Researcher: The target is a Mor transcription activator domain-containing protein from Prevotellaceae, possibly just one domain of it: MTIAEFLEKYEAVVKFMDDNHILTHDVKFVPLFNKAKEMIARGEKVAYVTSVLSDEYKITDRTVYALIKRLGTDLK

The starting binder is a nanobody: QVQLQESGGGLVQAGGSLRLSCTYSGQISDDTAMGWFRQAPGKERETVATIIFLINDKQYADAVKGRFTISRDNAKDTVYLEMNSLKPEDTAVYYCASGSYGSLISGNANWGQGTQVTVSS

Backbone model:
Amino acid sequence: MTIAEFLEKYEAVVKFMDDNHILTHDVKFVPLFNKAKEMIARGEKVAYVTSVLSDEYKITDRTVYALIKRLGTDLK
Amino acid sequence: QVQLQESGGGLVQAGGSLRLSCTYSGQISDDTAMGWFRQAPGKERETVATIIFLINDKQYADAVKGRFTISRDNAKDTVYLEMNSLKPEDTAVYYCASGSYGSLISGNANWGQGTQVTVSS
């Protein structure tokens, strides 16, 4: 199956992902989002949460913050 | 400090629906959470629903799960509580509150004036 055949076969799903700004690369950061959600829900400060996850995932605090905002967005 | 203005309360028959609105103004931070709370006469105030803005995390009291929905409209600076399938036991004064999530849960939040919801059989 070529990429073109895949995109044609799954056009509705791919369009839904595009319409909702779903980035395929973000799948590996779903655990990061779940941990952030757990920590914030128990009362941890956002600055601390981003620092902890920045260290764990070896990415910047800014990138952690952007991931949390993007992955927390409701689907249209 | 965040200023809160509630609206949408009233009298409704059991099984009916209402939508409460809480318009907020002032400083919003990454730690901002908001919620709806209610207090019936002679009872302690209880949590109905909360939303943590940054992670869009929505939590509900067991008594309202599946019937009530909390949502936020950033364009209108408003948090809603959509109440469906209302029961007489939902009768209470409903309060909007804001603060950090810890402040919200501890009761050290910024509170609105309250709006009466009365559900008749």

Where do they meet?

Modeller: On a mostly helical surface, with some loop residues. The nanobody's CDR2 lies across target F33, K37, I40, V46, Y65, I68 and K69 and reaches G72 and D74. CDR1 meets target V46 and Y65, and CDR3 meets target A41. Numbering is sequential along each chain, with no antibody scheme. All structures and effects of edits here are computed, not measured.

Researcher: Binder I55 rests against target F33, K37, I40 and I68. Would the I55R mutant bind weaker than the starting design, or stronger?

Modeller: Much weaker, by prediction, and no reliable pose emerges. A long, charged arginine probably suits this largely hydrophobic spot poorly, especially beside target K37.

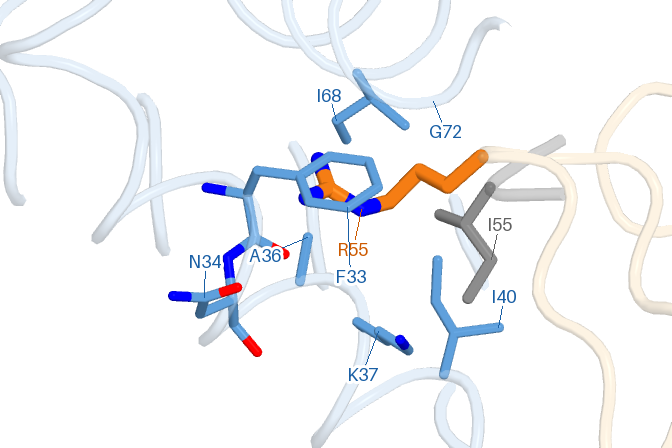
I55R laid onto the starting pose near target F33, K37, I40 and I68, with the old side chain gray, the new one orange and target residues blue. The close-ups each come from a single predicted structure, whose polar contacts are dashed; a bond that most other predictions lack is treated as absent in the text.

Researcher: Binder L54 contacts target V46, Y65, I68 and K69. Would L54F compromise the hold?

Modeller: Unlikely; the predicted hold tightens greatly, making this the working design. F54 keeps those contacts, adds target I40 and T50, and hydrogen-bonds through its backbone to K69. Binder D31 also gains target K45. The broad ring seems to fill this hydrophobic patch better than leucine.

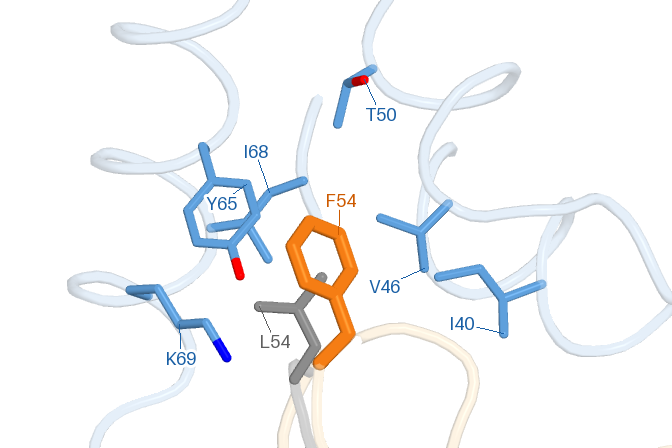
L54F among target I40, V46, T50, Y65, I68 and K69.

Researcher: If we swap in I55A, trimming the side chain that meets target F33, K37, I40 and I68, does the binder hold on differently?

Modeller: Yes, it is predicted to lose much of its hold, and its placement becomes uncertain. A lone methyl probably covers too little of that surface.

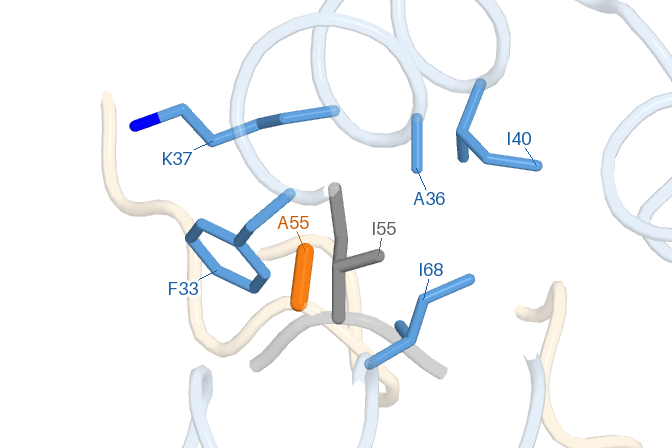
I55A beside target F33, K37, I40 and I68.

Researcher: Binder F54 occupies the hydrophobic patch, N56 hydrogen-bonds to target G72 and D74, D57 pairs with target K37, and Y101 touches target A41. Is F54I+N56R+D57H+Y101R weaker or stronger?

Modeller: Far weaker in the prediction, without a dependable pose. Removing a ring and several polar partners together could explain it, but no single edit can be blamed.

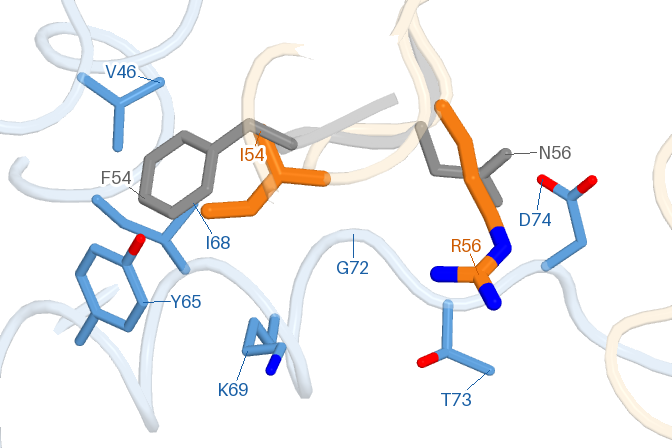
F54I and N56R with target V46, Y65, I68, K69, G72 and D74.

Researcher: Binder N56 nestles against target G72, bonding to its backbone and to D74. Would N56Y compromise the hold?

Modeller: Yes, severely, as modelled, and no convincing complex forms. Tyrosine probably cannot reproduce the small amide's close hydrogen bonds.

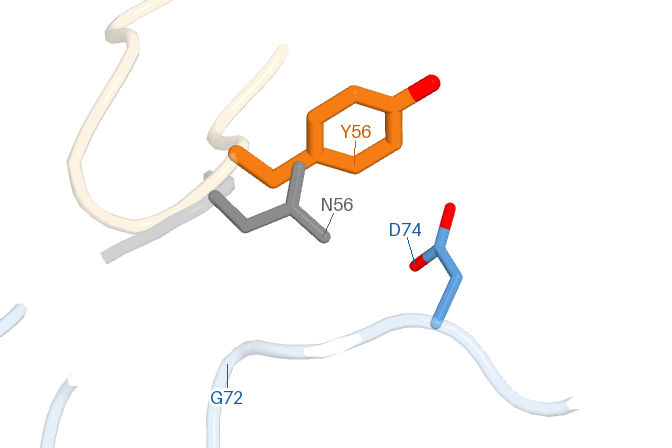
N56Y beside target G72 and D74.

Researcher: Binder D30 touches target V46 and Y65, hydrogen-bonding to the tyrosine. Does D30V change the hold?

Modeller: Yes, the predicted hold drops sharply. V30 keeps only target V46, while binder F54 loses its packing on target K69, and binder N56 its packing on target G72. Valine cannot accept the tyrosine's hydrogen bond, which may help seat the whole interface.

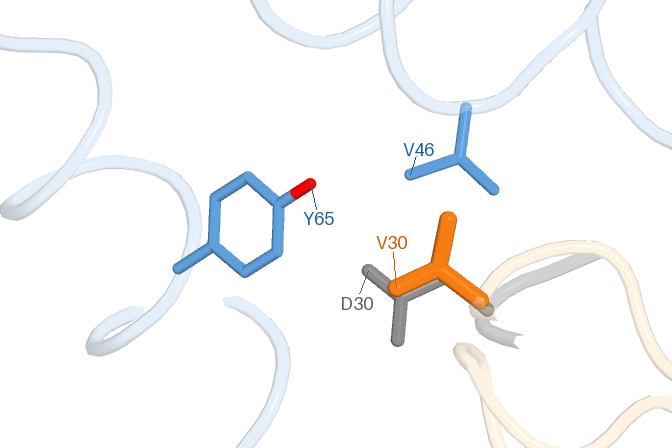
D30V beside target V46 and Y65.

Researcher: Binder S29 has no lasting target contact, and I55 still meets target F33, K37, I40 and I68. Would S29D+I55T bind weaker or stronger?

Modeller: Stronger, the prediction says, so both edits enter the working design. D29 makes no lasting contact either, and T55 sits against target F33, A36 and K37. Binder F54 loses target T50, and binder D57 its salt bridge to target K37. Threonine keeps isoleucine's branching in a smaller form, which may fit, but the contacts don't explain the gain, and neither edit is isolated.

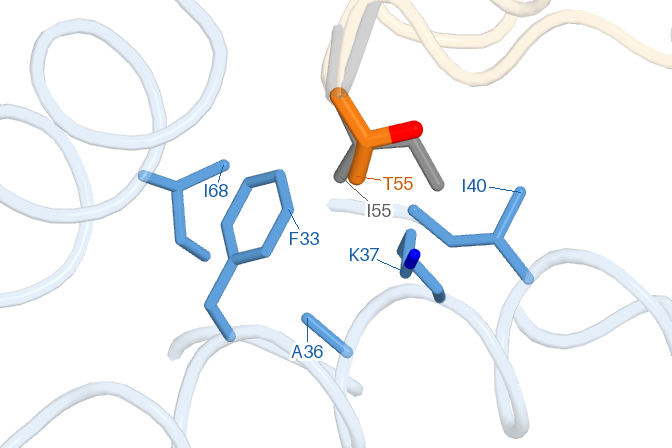
I55T among target F33, A36, K37, I40 and I68.

Researcher: Binder D30 bonds to target Y65, F53 grazes target K69, F54 covers the hydrophobic patch, and N56 bonds to target G72 and D74. Would D30Y+F53I+F54N+N56Q compromise the hold?

Modeller: Yes, a large loss is predicted, with no trustworthy pose. Three well-connected residues change at once, so their shares can't be separated.

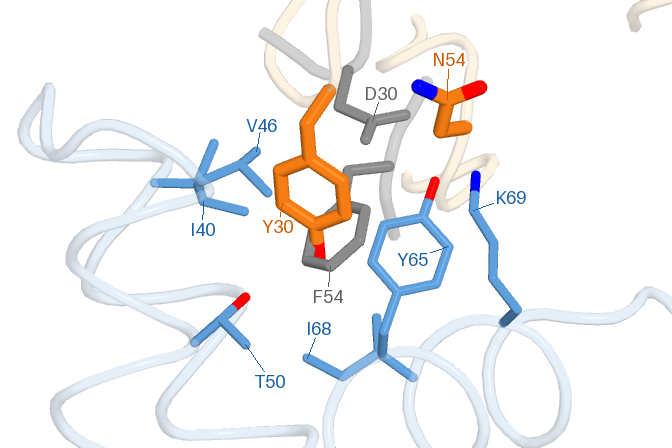
D30Y and F54N laid onto the working design's pose near target I40, V46, Y65, I68 and K69.

Researcher: Binder I52 touches target I40 and Y101 touches target A41, while S100 and G102 make no steady contact. Does I52T+S100T+Y101I+G102K hold on differently?

Modeller: Yes, it is predicted to hold better, and all four edits join the working design. T52 keeps target I40, T100 stays clear, I101 brushes target I40, A41 and G43, and K102 lies against G43. Binder D30 gains a salt bridge to target K69, binder F53 a backbone hydrogen bond to that lysine, and binder T55 a contact with target I40. The loops may settle better together, though no one edit earns the credit.

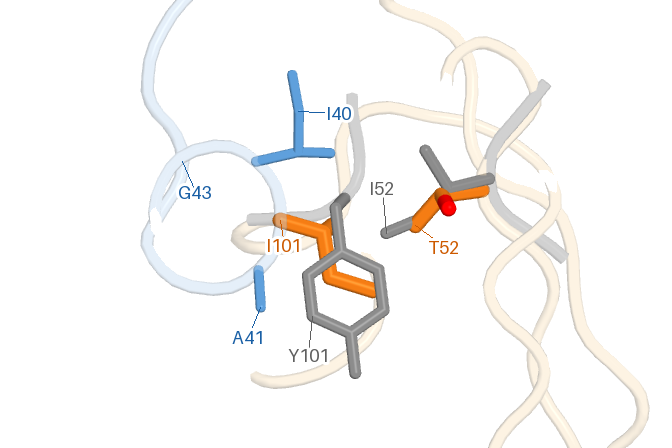
Y101I and I52T near target I40, A41 and G43.

Researcher: Binder F54 now spans target I40, V46, Y65, I68 and K69. Is F54I alone weaker or stronger?

Modeller: Weaker, as computed. I54 misses target I40 and I68. Binder D30 and F53 lose their bonds to target K69, and binder T52 leaves target I40. Isoleucine is hydrophobic but apparently lacks the ring's reach.

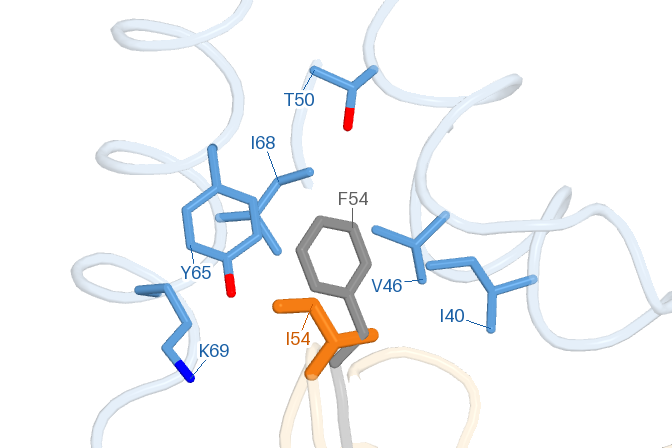
F54I among target I40, V46, Y65, I68 and K69.

Researcher: Besides F54 in its patch, binder K58 pairs with target D74, I101 brushes target I40, A41 and G43, and K102 touches G43. Would F54W+K58W+I101M+K102R compromise the hold?

Modeller: Yes, the modelled hold suffers greatly. W54 keeps the patch and adds target V49, M101 contacts target I40 and A41, and R102 keeps target G43. Binder I105 even gains target R42. But W58 only skims target D74, binder F53 loses its bond to target K69, and binder T55 leaves target I40. The lost salt bridge or an oversized ring could each outweigh the added packing.

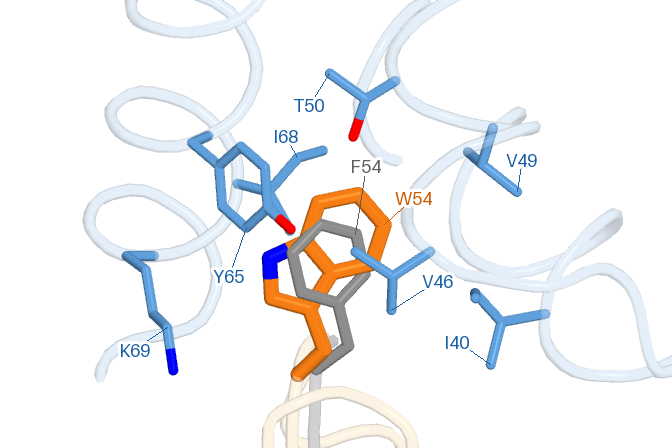
F54W among target I40, V46, V49, Y65, I68 and K69.

Researcher: Binder T55 contacts target F33, A36, K37 and I40. Does swapping in T55M make a difference?

Modeller: Yes, the predicted hold loosens. M55 keeps all four and adds target I68, and binder F54 regains its backbone bond to target K69. However, binder D30 loses its salt bridge and binder T52 loses target I40. The longer side chain may nudge its neighbours out of position.

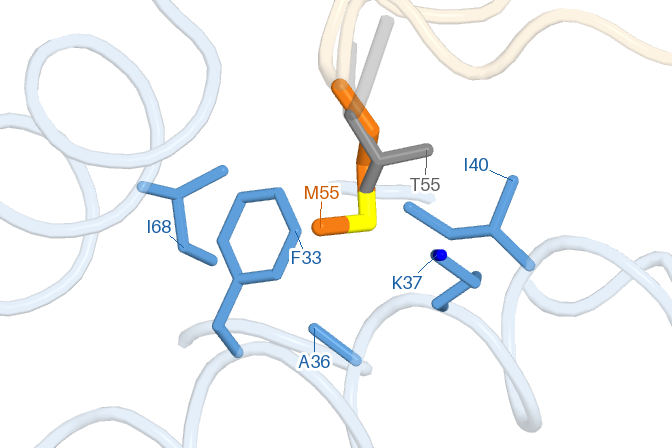
T55M among target F33, A36, K37, I40 and I68.

Researcher: Binder F54 and T55 cover the hydrophobic surface, N56 bonds to target G72 and D74, and I101 lightly meets the region around target A41. Would F54I+T55F+N56K+I101L bind weaker or stronger?

Modeller: Far weaker, by prediction. I54 loses target Y65 and K69, F55 adds target I68, and L101 rests on target A41. K56 leaves target G72 and pairs with D74, while binder K58 loses that pairing. Binder D57 trades packing on target K37 for a salt bridge, and binder F53 loses its backbone bond. The new charge pairs apparently don't compensate, though the edits' effects remain entangled.

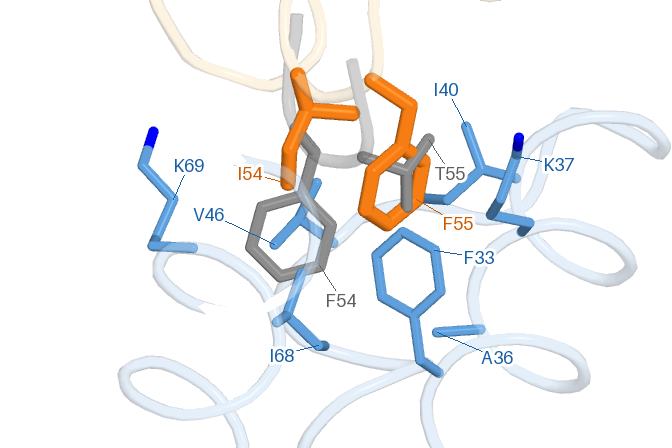
T55F and F54I near target F33, K37, I40, V46, I68 and K69.

Researcher: Binder N56 still bonds to target G72 and D74. Would N56Y compromise the hold in the present working design?

Modeller: Yes, the predicted loss is again large. Y56 merely grazes target G72, both hydrogen bonds vanish, and binder T55 loses target I40. The same result in two backgrounds suggests that this spot favors the compact amide.

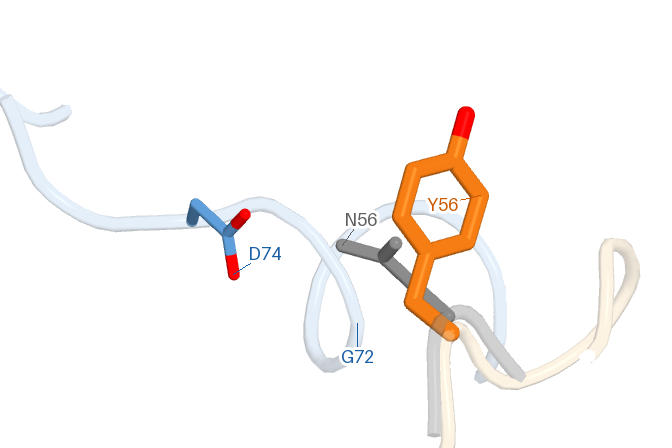
N56Y next to target G72 and D74.

Researcher: Binder D31 touches target K45 and bonds to the backbone of V46. Binder D57 rests on target K37, while I101 and K102 lie near target G43. Does D31H+D57Q+I101N+K102W hold on differently?

Modeller: Yes, far less well in the prediction, and the pose shifts. H31, Q57 and N101 make only glancing contacts, and W102 has no steady one. Binder D30, F54 and T55 lose target V46, K69 and F33, respectively. Removing two acids beside target lysines may contribute, but neither is isolated.

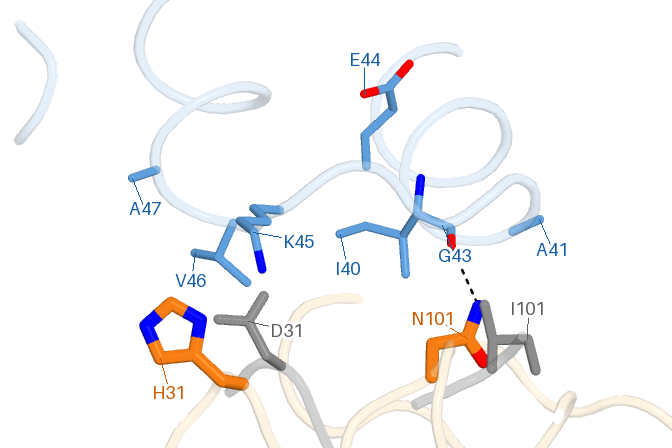
D31H and I101N near target I40, A41, G43, K45 and V46.

Researcher: Binder F54 lies against target I40, V46, Y65, I68 and K69. Is F54N weaker or stronger?

Modeller: Much weaker, as modelled, with no settled pose. A small polar amide is probably a poor substitute for a ring among these hydrophobic side chains.

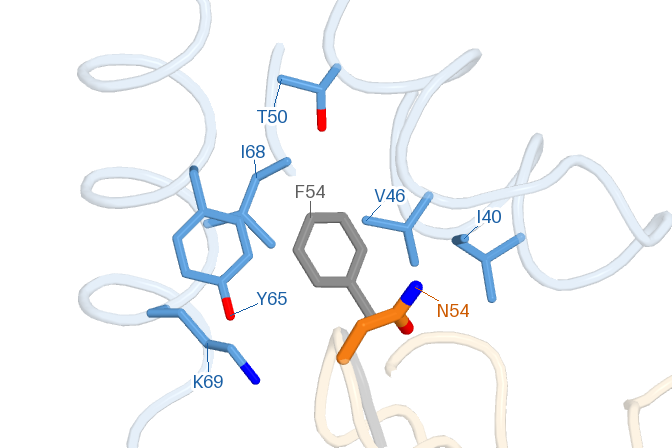
F54N laid onto the working design's pose near target I40, V46, Y65, I68 and K69.

Researcher: Binder F53 hydrogen-bonds through its backbone to target K69. Would F53P compromise the hold?

Modeller: Yes, the prediction is a looser hold. P53 touches target I40, but the backbone bond is gone, along with binder D30's salt bridge and binder K102's contact with target G43. Proline restricts the backbone and may reshape the loop.

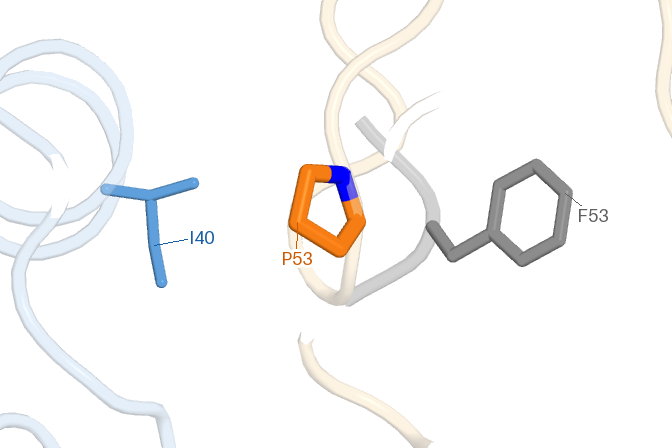
F53P beside target I40.

Researcher: Binder T52 leans on target I40. Does T52D alter the hold?

Modeller: Yes, the computed hold falls steeply. D52 still touches target I40, but binder D30 loses its salt bridge to target K69. Placing a carboxylate against a hydrophobic side chain probably costs water contacts that nothing replaces.

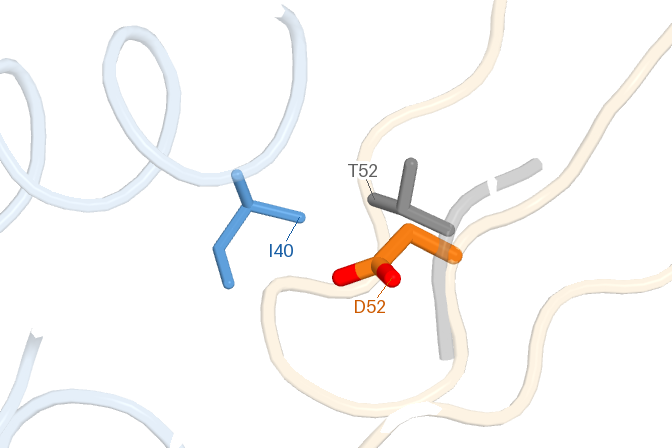
T52D beside target I40.

Researcher: Would F54V, replacing the ring that reaches target I40, V46, Y65, I68 and K69, bind weaker or stronger?

Modeller: Weaker, by prediction. V54 touches only target V46. Binder D31 swaps packing on V46 for a salt bridge to target K45, binder D30 loses its own salt bridge, and binder T52 leaves target I40. Valine seems too short to span the patch.

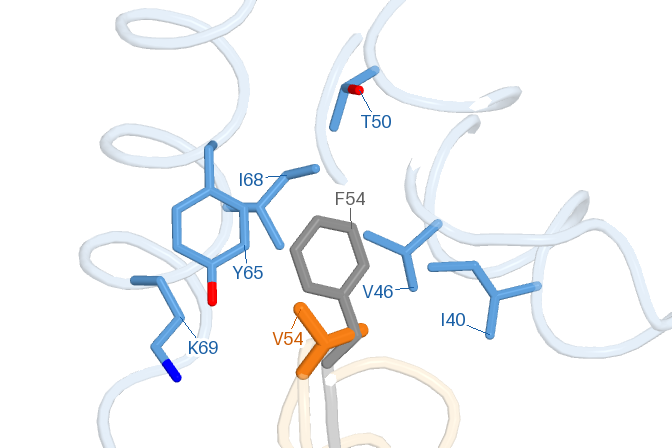
F54V among target I40, V46, Y65, I68 and K69.

Researcher: Which design comes out best overall?

Modeller: The working design, carrying S29D+I52T+L54F+I55T+S100T+Y101I+G102K. Its interface is confidently modelled, and it is predicted to bind far better than the start: QVQLQESGGGLVQAGGSLRLSCTYSGQIDDDTAMGWFRQAPGKERETVATITFFTNDKQYADAVKGRFTISRDNAKDTVYLEMNSLKPEDTAVYYCASGTIKSLISGNANWGQGTQVTVSS

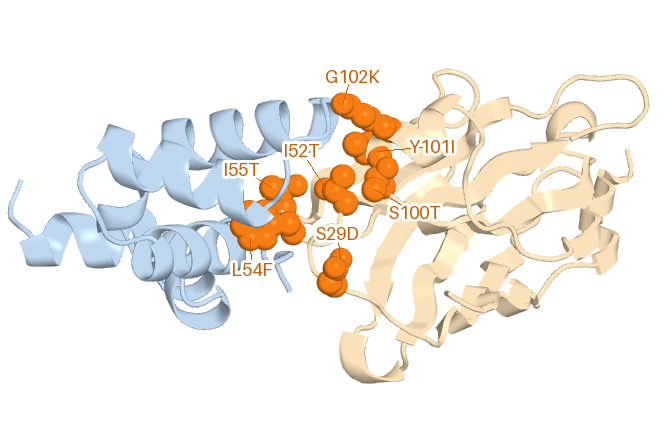
The whole final complex, with the target pale blue, the binder pale orange and side chains that differ from the start as orange spheres.

Researcher: What does this target want from a binder?

Modeller: The predictions favor a hydrophobic centre with well-placed polar partners around it. Binder position 54 does best as phenylalanine, spanning target I40, V46, Y65, I68 and K69. Position 55 favors a modest, branched side chain such as threonine against target F33, A36, K37 and I40, and position 52 an uncharged one against I40.

Around these, they favor binder D30 for target Y65 and K69, binder N56 for target G72 and D74, and an unrestricted backbone at 53. Binder D31, D57, K58 and K102 also contact the target, though their individual worth is untested.

They argue against smaller or polar residues at 54, arginine, alanine or methionine at 55, tyrosine at 56, valine at 30, aspartate at 52 and proline at 53. Extra contacts at one position are no sure gain when neighbouring residues lose theirs.